Student: The target is a SnoaL-like domain-containing protein from Actinomycetes: MSIDDISDFAALDPFFRIIREGLAGLVDGEHFFDLLAEDVVFEYVISVPGYPSRVQGRRAVADLYRGYGAGMVLHSADGLAVHRDPETSVVVLEYAVHGRTVHTGRAYDNHFVSVITVKDRRVTRWRDYLDPVAVFRAIGWPTEDR

The starting minibinder has 82 residues: SEERERKAKELKKQILELLDRLERGEDVEKVKEELKEKVRQLKRVYGEDVAKGYDEVREELHKRGDLKSAITFFNIFMSVDD

Predicted complex (target, then binder):
């Protein structure tokens, strides 16, 4: 990333690694944010109340991710499945991330479907589907009693 | 101490009121900044017990059934330095 120190995002390393694996051969760049087009669009299609529905630009995505590690640290990611549409520039990734909240020590285990458009060796569009119940559990909200 | 305990109780009340104001859409940017400052103070007051301070506010929001404010509080709590 040409404008920020990637070490500021270390809490997201497992996520960055699994995404780079899932997009292997399709994108260029040394760091996660380098894989994104400058004008990339991120959309949170299924998310939590209050999350932005749309984030415009590589810099805005980096700003959104900055500070993640103050409250949450990912320790692993797994379950990668890669689905490529040979007739479009679209790649669908299925994957899970696993982490823990910093202050309260709660487990965070989420599953994603990311619908990613790649043009000219860069990600131009990213549509996320995540499990909001995983977020509710991580913040300590009782979700099920059993 | 008793003074520290009194400050913690007051901070939690203030945080809950600021969250209510945010939910009502009142003076959003100013209220957000006040909320960040109160959360910073809460973290300092609780120190090593900061998880307890977080959970006390979250538990009250749960009693009120206020999931949206609980998410907002978590995000603010995550984002501020102590």
């Amino acid at each position: 990333m040409s404008i920020d120190d990637i070490s500021d995002f270390a809490a997201l390393d497992p996520f960055f690694r699994i995404i780079r694996e899932g997009l292997a051969g399709l994108v260029d760049g040394e760091h996660f944010f380098d894989l994104l087009a400058e004008d990339v669009v991120f959309e949170y299609v299924i998310s939590v109340p209050g999350y932005p529905s749309r984030v415009q630009g590589r810099r805005a995505v980096a700003d959104l991710y900055r500070g993640y590690g103050a409250g949450m640290v990912l320790h692993s990611a797994d379950g990668l499945a890669v689905h490529r549409d040979p007739e479009t520039s679209v790649v669908v990734l299925e994957y899970a991330v696993h982490g823990r909240t910093v202050h309260t020590g709660r487990a965070y285990d989420n599953h994603f479907v990311s619908v990613i458009t790649v043009k000219d060796r860069r990600v131009t569009r990213w549509r996320d589907y995540l499990d909001p119940v995983a977020v509710f559990r991580a913040i300590g909200w009782p979700t099920e009693d059993r | 101490s008793e003074e520290r305990e009194r400050k913690a109780k007051e901070l939690k009340k203030q945080i809950l009121e600021l969250l209510d104001r945010l939910e009502r859409g009142e003076d959003v940017e100013k209220v957000k900044e006040e909320l960040k400052e109160k959360v910073r103070q809460l973290k300092r007051v609780y120190g090593e017990d900061v998880a307890k301070g977080y959970d006390e506010v979250r538990e009250e929001l749960h009693k009120r059934g206020d999931l949206k404010s609980a998410i907002t509080f978590f995000n603010i709590f995550m984002s501020v330095d102590d």

Where do they meet?

Tutor: Binder helices 3 and 4 cover a site made largely of loops. On one side are the target's Gly71, Thr101, His103, Thr104 and Arg106; on the other are its more hydrophobic Val48, Pro49, Phe136, Ile139, Trp141 and Pro142. All structures and binding outcomes here are computational estimates, not measurements.

Student: Does the L67I/M78E variant improve binding?

Tutor: Yes, an improvement is predicted, and it becomes the running best. Binder Met78 simply rests against target Gly71. Glu78 keeps that contact and hydrogen-bonds to the backbone and side chains of target His103 and Thr104. Binder Ile67 touches target Phe136 and Trp141 just as leucine does, so the glutamate is the likelier contributor.

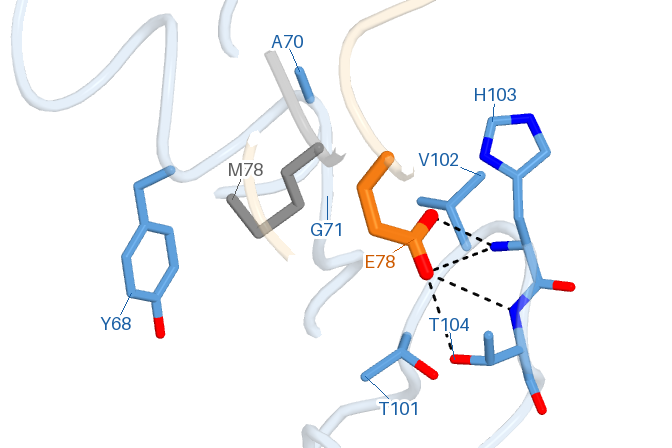
M78E, with the old side chain gray, the new one orange and target residues, including Gly71, His103 and Thr104, blue. Only one of the repeated predictions is pictured each time, with dashes for its possible hydrogen bonds; only those that persist from model to model count as bonds in the text.

Student: Is binding gained or reduced when K43L/I67L is added?

Tutor: Gained, by prediction, so this is the new running best. Binder Lys43 only grazes target His103, whereas Leu43 lies against it. The restored binder Leu67 reaches target Pro49 as well as Phe136 and Trp141. Either added nonpolar contact could help, and the gain comes despite binder Glu78 losing its bond to the target His103 side chain.

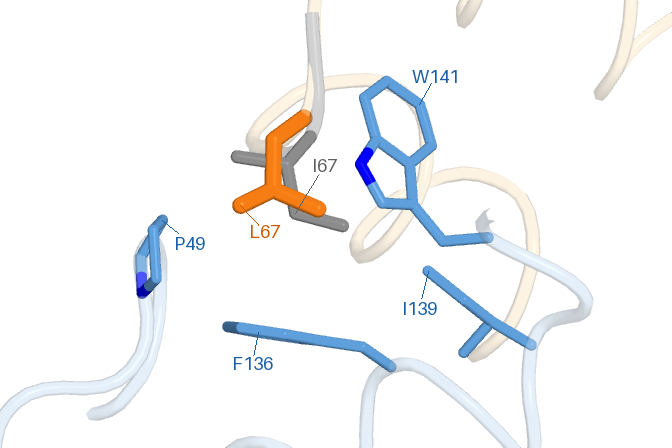
I67L beside target Pro49, Phe136, Ile139 and Trp141.

Student: What should Y54R/F74Y do to complex formation?

Tutor: It is predicted to be strongly disfavoured. In the running best, binder Tyr54 and Phe74 both touch target Ile139, and Tyr54 hydrogen-bonds to its backbone. The variant has no reliable placement, so its contacts are unknown. Added charge or polarity may suit this partly nonpolar patch poorly.

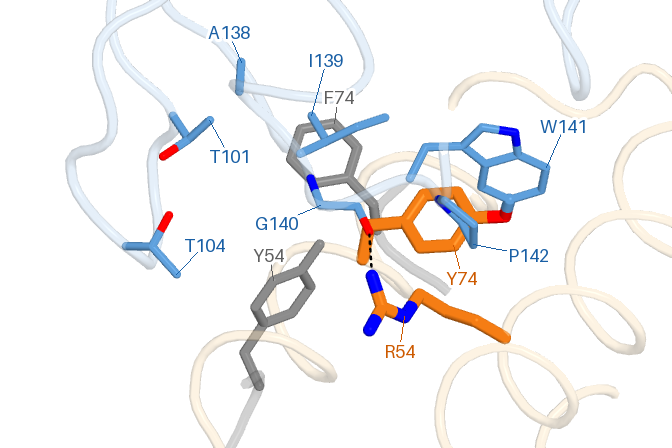
Y54R and F74Y near target Thr101, Thr104 and Ile139.

Student: How would you characterise the effect of V39A/Y46M?

Tutor: Favourable: predicted binding improves, and both mutations join the running best. These positions lie in binder helix 2 and make no consistent target contact before or after, so the contacts don't explain the gain.

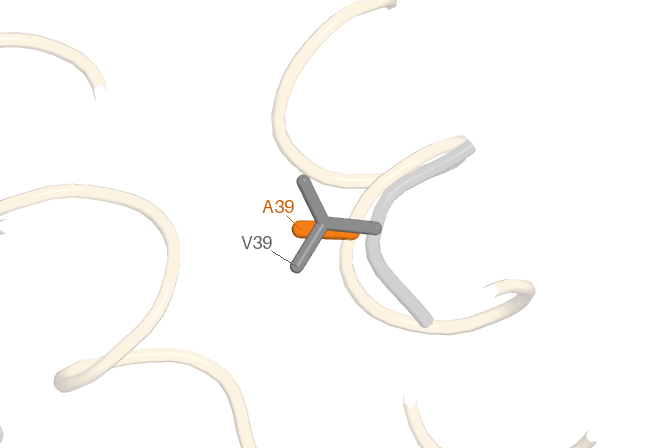
V39A, with no target residue close enough to be drawn.

Student: Does D55L/E78D impair binding?

Tutor: Yes, modelled binding is severely impaired, and the variant cannot be placed with confidence. Leucine cannot replace the salt bridge from binder Asp55 to target Arg106. Binder Asp78 keeps its charge but is one carbon shorter, perhaps too short to reach the backbone of target Val102, His103 and Thr104, where glutamate bonds in the running best.

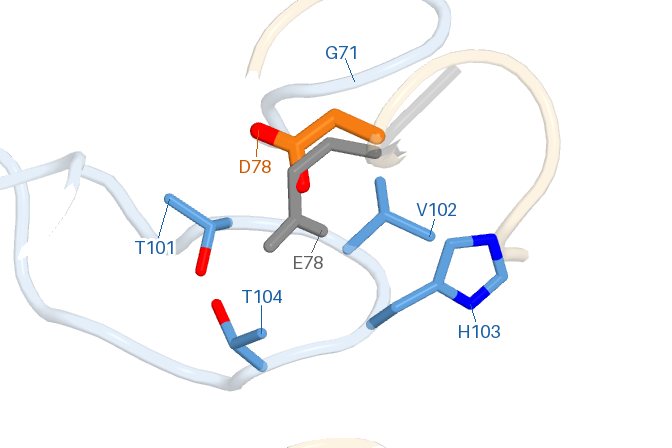
E78D, overlaid on the earlier pose, near target Gly71, Val102, His103 and Thr104.

Student: Is Q41E/E78Q an improvement?

Tutor: No, a large regression is predicted. Binder position 41 has no lasting target contact either way. Binder Gln78 still hydrogen-bonds to target His103 and Thr104 and gains a backbone bond with Gly71, but loses the bonds to the Val102 and Thr104 backbone. That loop probably prefers a carboxylate, whose two oxygens both accept hydrogen bonds.

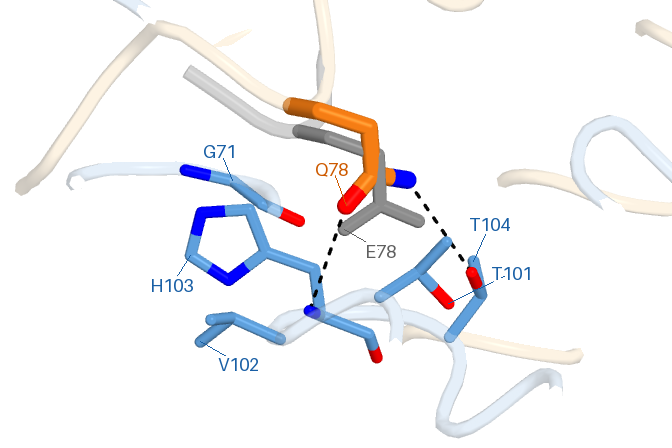
E78Q beside target Gly71 and Thr101 through Thr104.

Student: Is binding gained or reduced with L43S/G65S?

Tutor: Greatly reduced in the prediction, with no dependable pose. Serine is probably too small and polar to replace binder Leu43 against target His103. Binder Gly65 only brushes target Trp141, but it sits in a loop that may need glycine's flexibility, so either mutation could be responsible.

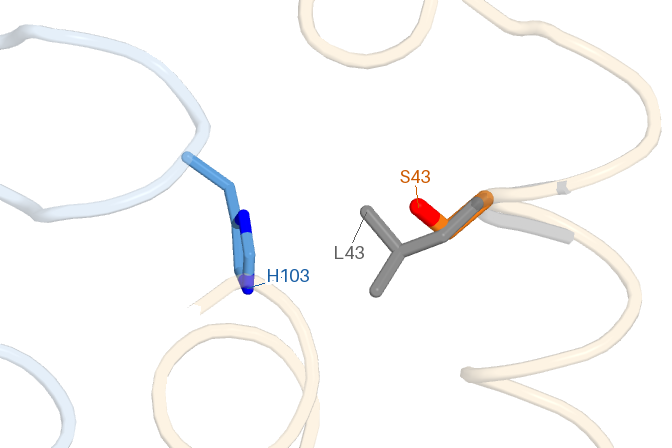
L43S, overlaid on the earlier pose, beside target His103.

Student: What do you predict for complex formation with D55Y/V80D?

Tutor: It is expected to be heavily disfavoured, and no clear arrangement emerges. Tyrosine removes the charge that pairs binder Asp55 with target Arg106. Binder Val80 bonds to target His103 through its own backbone, which aspartate could in principle also do, so the salt bridge is the more obvious suspect.

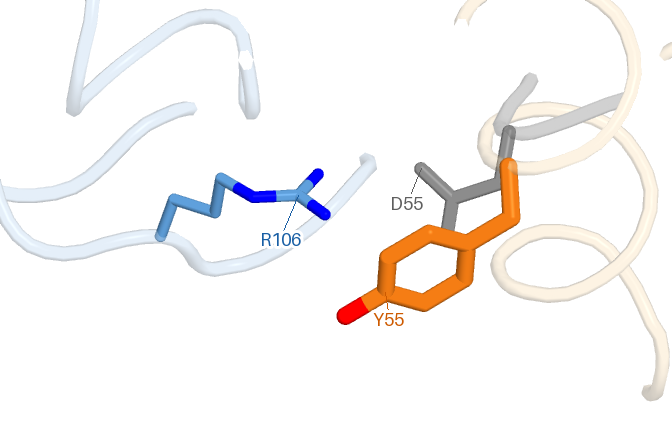
D55Y, overlaid on the earlier pose, beside target Arg106.

Student: What is the effect of K68M/F77Y?

Tutor: Unfavourable: computed binding suffers badly. Binder Lys68 touches target Pro49 and Gly50, but methionine keeps only Pro49. Binder Phe77 touches target His103 and Thr104, but tyrosine keeps only His103. The whole binder also shifts, and its Leu43 leaves target His103. The added hydroxyl may be hard to accommodate, though its effect isn't isolated.

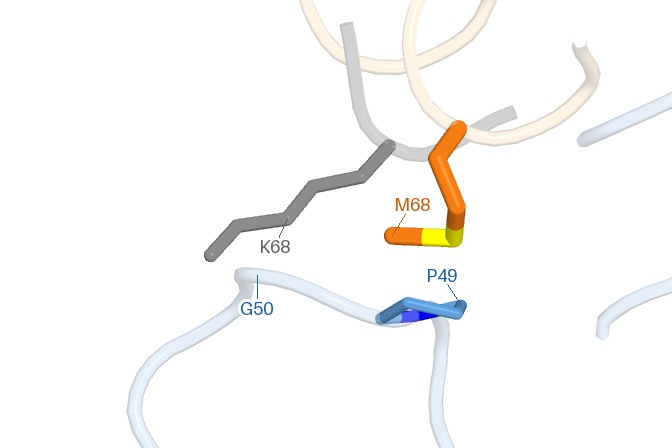
K68M beside target Pro49 and Gly50.

Student: Does L43Q/F74N impair binding?

Tutor: Yes, sharply, according to the prediction, which offers no trustworthy pose. Binder Leu43 lies against target His103, and binder Phe74 against target Thr101 and Ile139. Turning both into polar amides plausibly removes the nonpolar surface those contacts rely on.

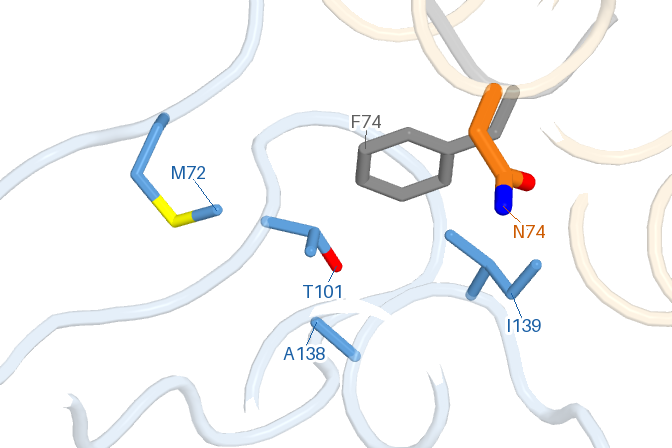
F74N, overlaid on the earlier pose, near target Met72, Thr101, Ala138 and Ile139.

Student: Does H62G/E78M represent an improvement?

Tutor: No, a major predicted regression. Binder His62 rests on target Trp141 and Pro142, while glycine hardly reaches Trp141. Binder Met78 still touches target Gly71 and His103 but makes none of glutamate's hydrogen bonds. Both sides of the site lose contacts, and both losses may matter.

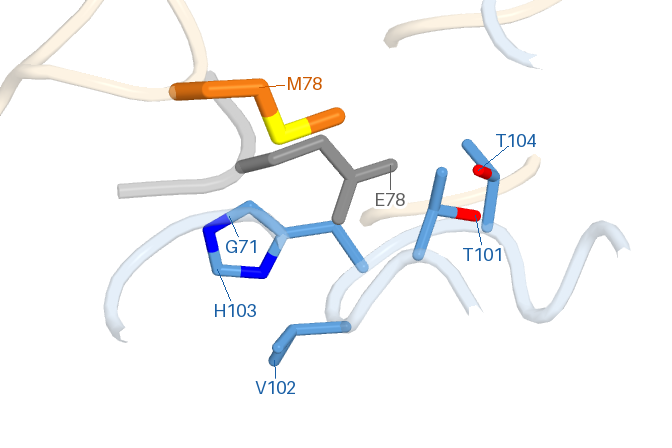
E78M beside target Gly71, His103 and Thr104.

Student: With L43H/H62L, is binding gained or reduced?

Tutor: Much reduced, as modelled. Yet binder His43 still meets target His103, and binder Leu62 still meets target Trp141 and Pro142, so these contacts don't explain the drop. There are losses elsewhere, including binder Phe77 against target His103 and binder Leu67 against target Pro49, which may reflect a poorer overall fit.

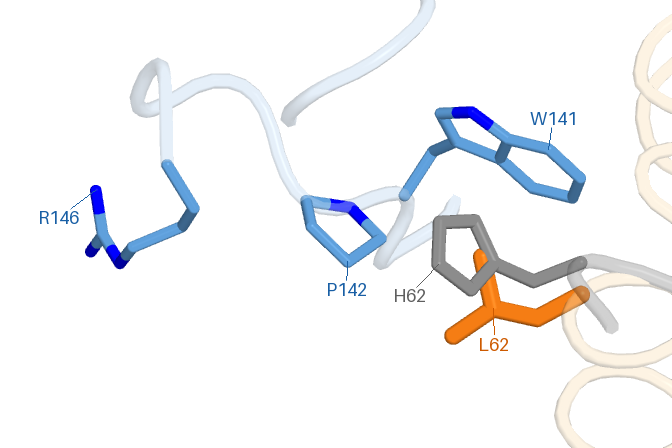
H62L near target Trp141, Pro142 and Arg146.

Student: How should D55Q/S79L affect complex formation?

Tutor: It is predicted to be strongly disfavoured, leaving the binder's position uncertain. Glutamine is polar but neutral, so it cannot reproduce binder Asp55's salt bridge with target Arg106. Binder Ser79 sits against target Ala70, where a bulkier leucine might not fit.

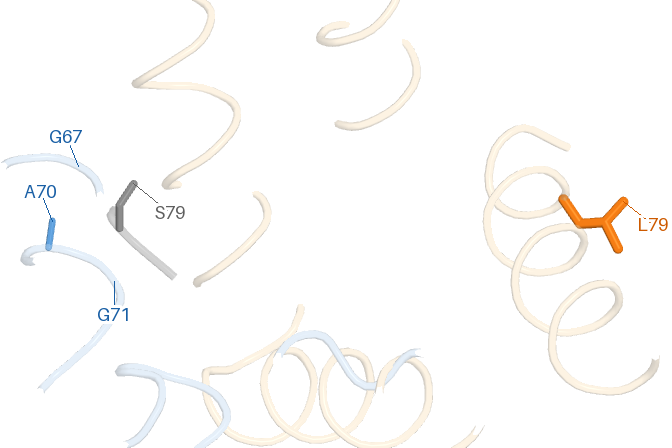
S79L, overlaid on the earlier pose, near target Gly67, Ala70 and Gly71.

Student: How would you describe the effect of D55W/F74Y?

Tutor: Unfavourable: expected binding falls steeply, and no pose is convincing. Tryptophan replaces the acidic partner of target Arg106 with a large neutral ring system. Tyrosine adds a hydroxyl where binder Phe74 meets target Thr101 and Ile139, which could be costly if it is buried without a partner.

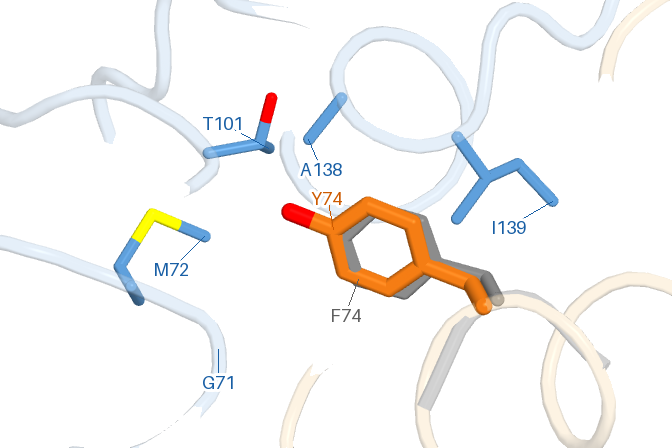
F74Y, overlaid on the earlier pose, near target Met72, Thr101 and Ile139.

Student: Is binding impaired by L43K/H62R?

Tutor: Yes, predicted binding is greatly impaired. Binder Lys43 keeps leucine's contact with target His103 and adds a hydrogen bond, while binder Arg62 keeps histidine's contacts with target Trp141 and Pro142. However, binder Val50 leaves target His103, and binder Glu78 loses packing against target Thr101 and Thr104. Added positive charge near target Arg146 might also hurt, but the contacts give no clear cause.

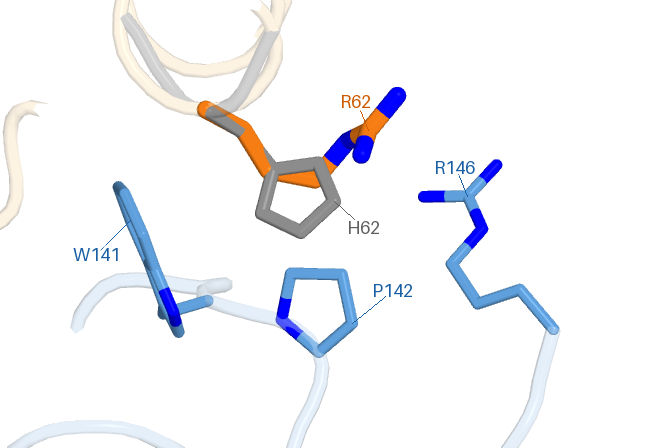
H62R near target Trp141, Pro142 and Arg146.

Student: Does Y54F/E78D improve binding?

Tutor: No, the prediction is a large regression, with no settled pose. Phenylalanine lacks the hydroxyl with which binder Tyr54 can bond to the backbone of target Ile139, and binder Asp78 may again fall short of the target loop around His103. Even conservative mutations can remove the atoms or reach that hydrogen bonds need.

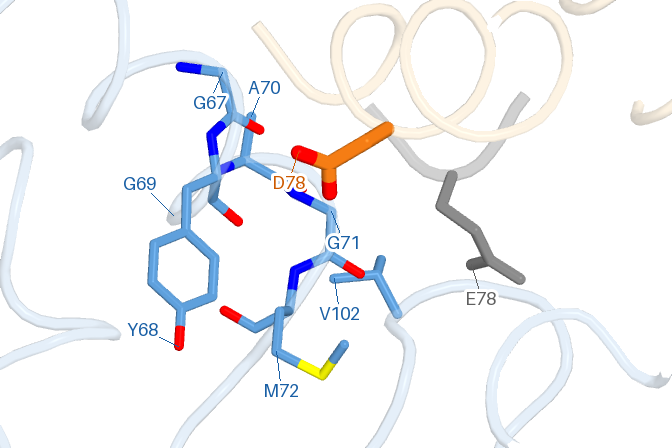
E78D, overlaid on the earlier pose, near target Ala70, Gly71, Met72 and Val102.

Student: Which design is best overall?

Tutor: The one carrying V39A/K43L/Y46M/M78E, which is predicted to bind far better than the start and has a confidently modelled interface: SEERERKAKELKKQILELLDRLERGEDVEKVKEELKEKARQLLRVMGEDVAKGYDEVREELHKRGDLKSAITFFNIFESVDD

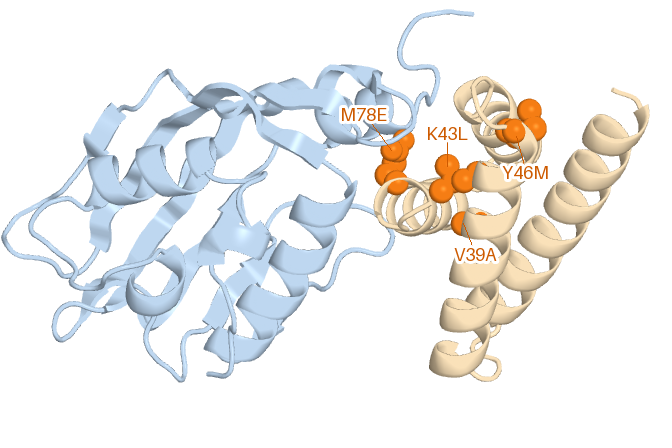
The final complex, with the target pale blue, the binder pale orange and the V39A/K43L/Y46M/M78E side chains as orange spheres.

Student: So what does this target want from a binder?

Tutor: The predictions favour glutamate at binder position 78, apparently for the reach and charge to bond with target Val102 through Thor104. They also favour binder Asp55 opposite target Arg106, binder Tyr54 and Phe74 against target Ile139, and binder Leu43 and Phe77 against target His103. Binder His62 and Leu67 cover target Trp141, while binder Ala39 and Met46 are favoured as a pair without steady contacts.

They argue against shortening or neutralising binder Glu78, removing Asp55's charge, replacing Tyr54 or His62, or making positions 43, 74 and 77 more polar. Because the mutations come in pairs, each single-position preference is an inference, best supported where several variants agree, as at binder positions 43, 55 and 78.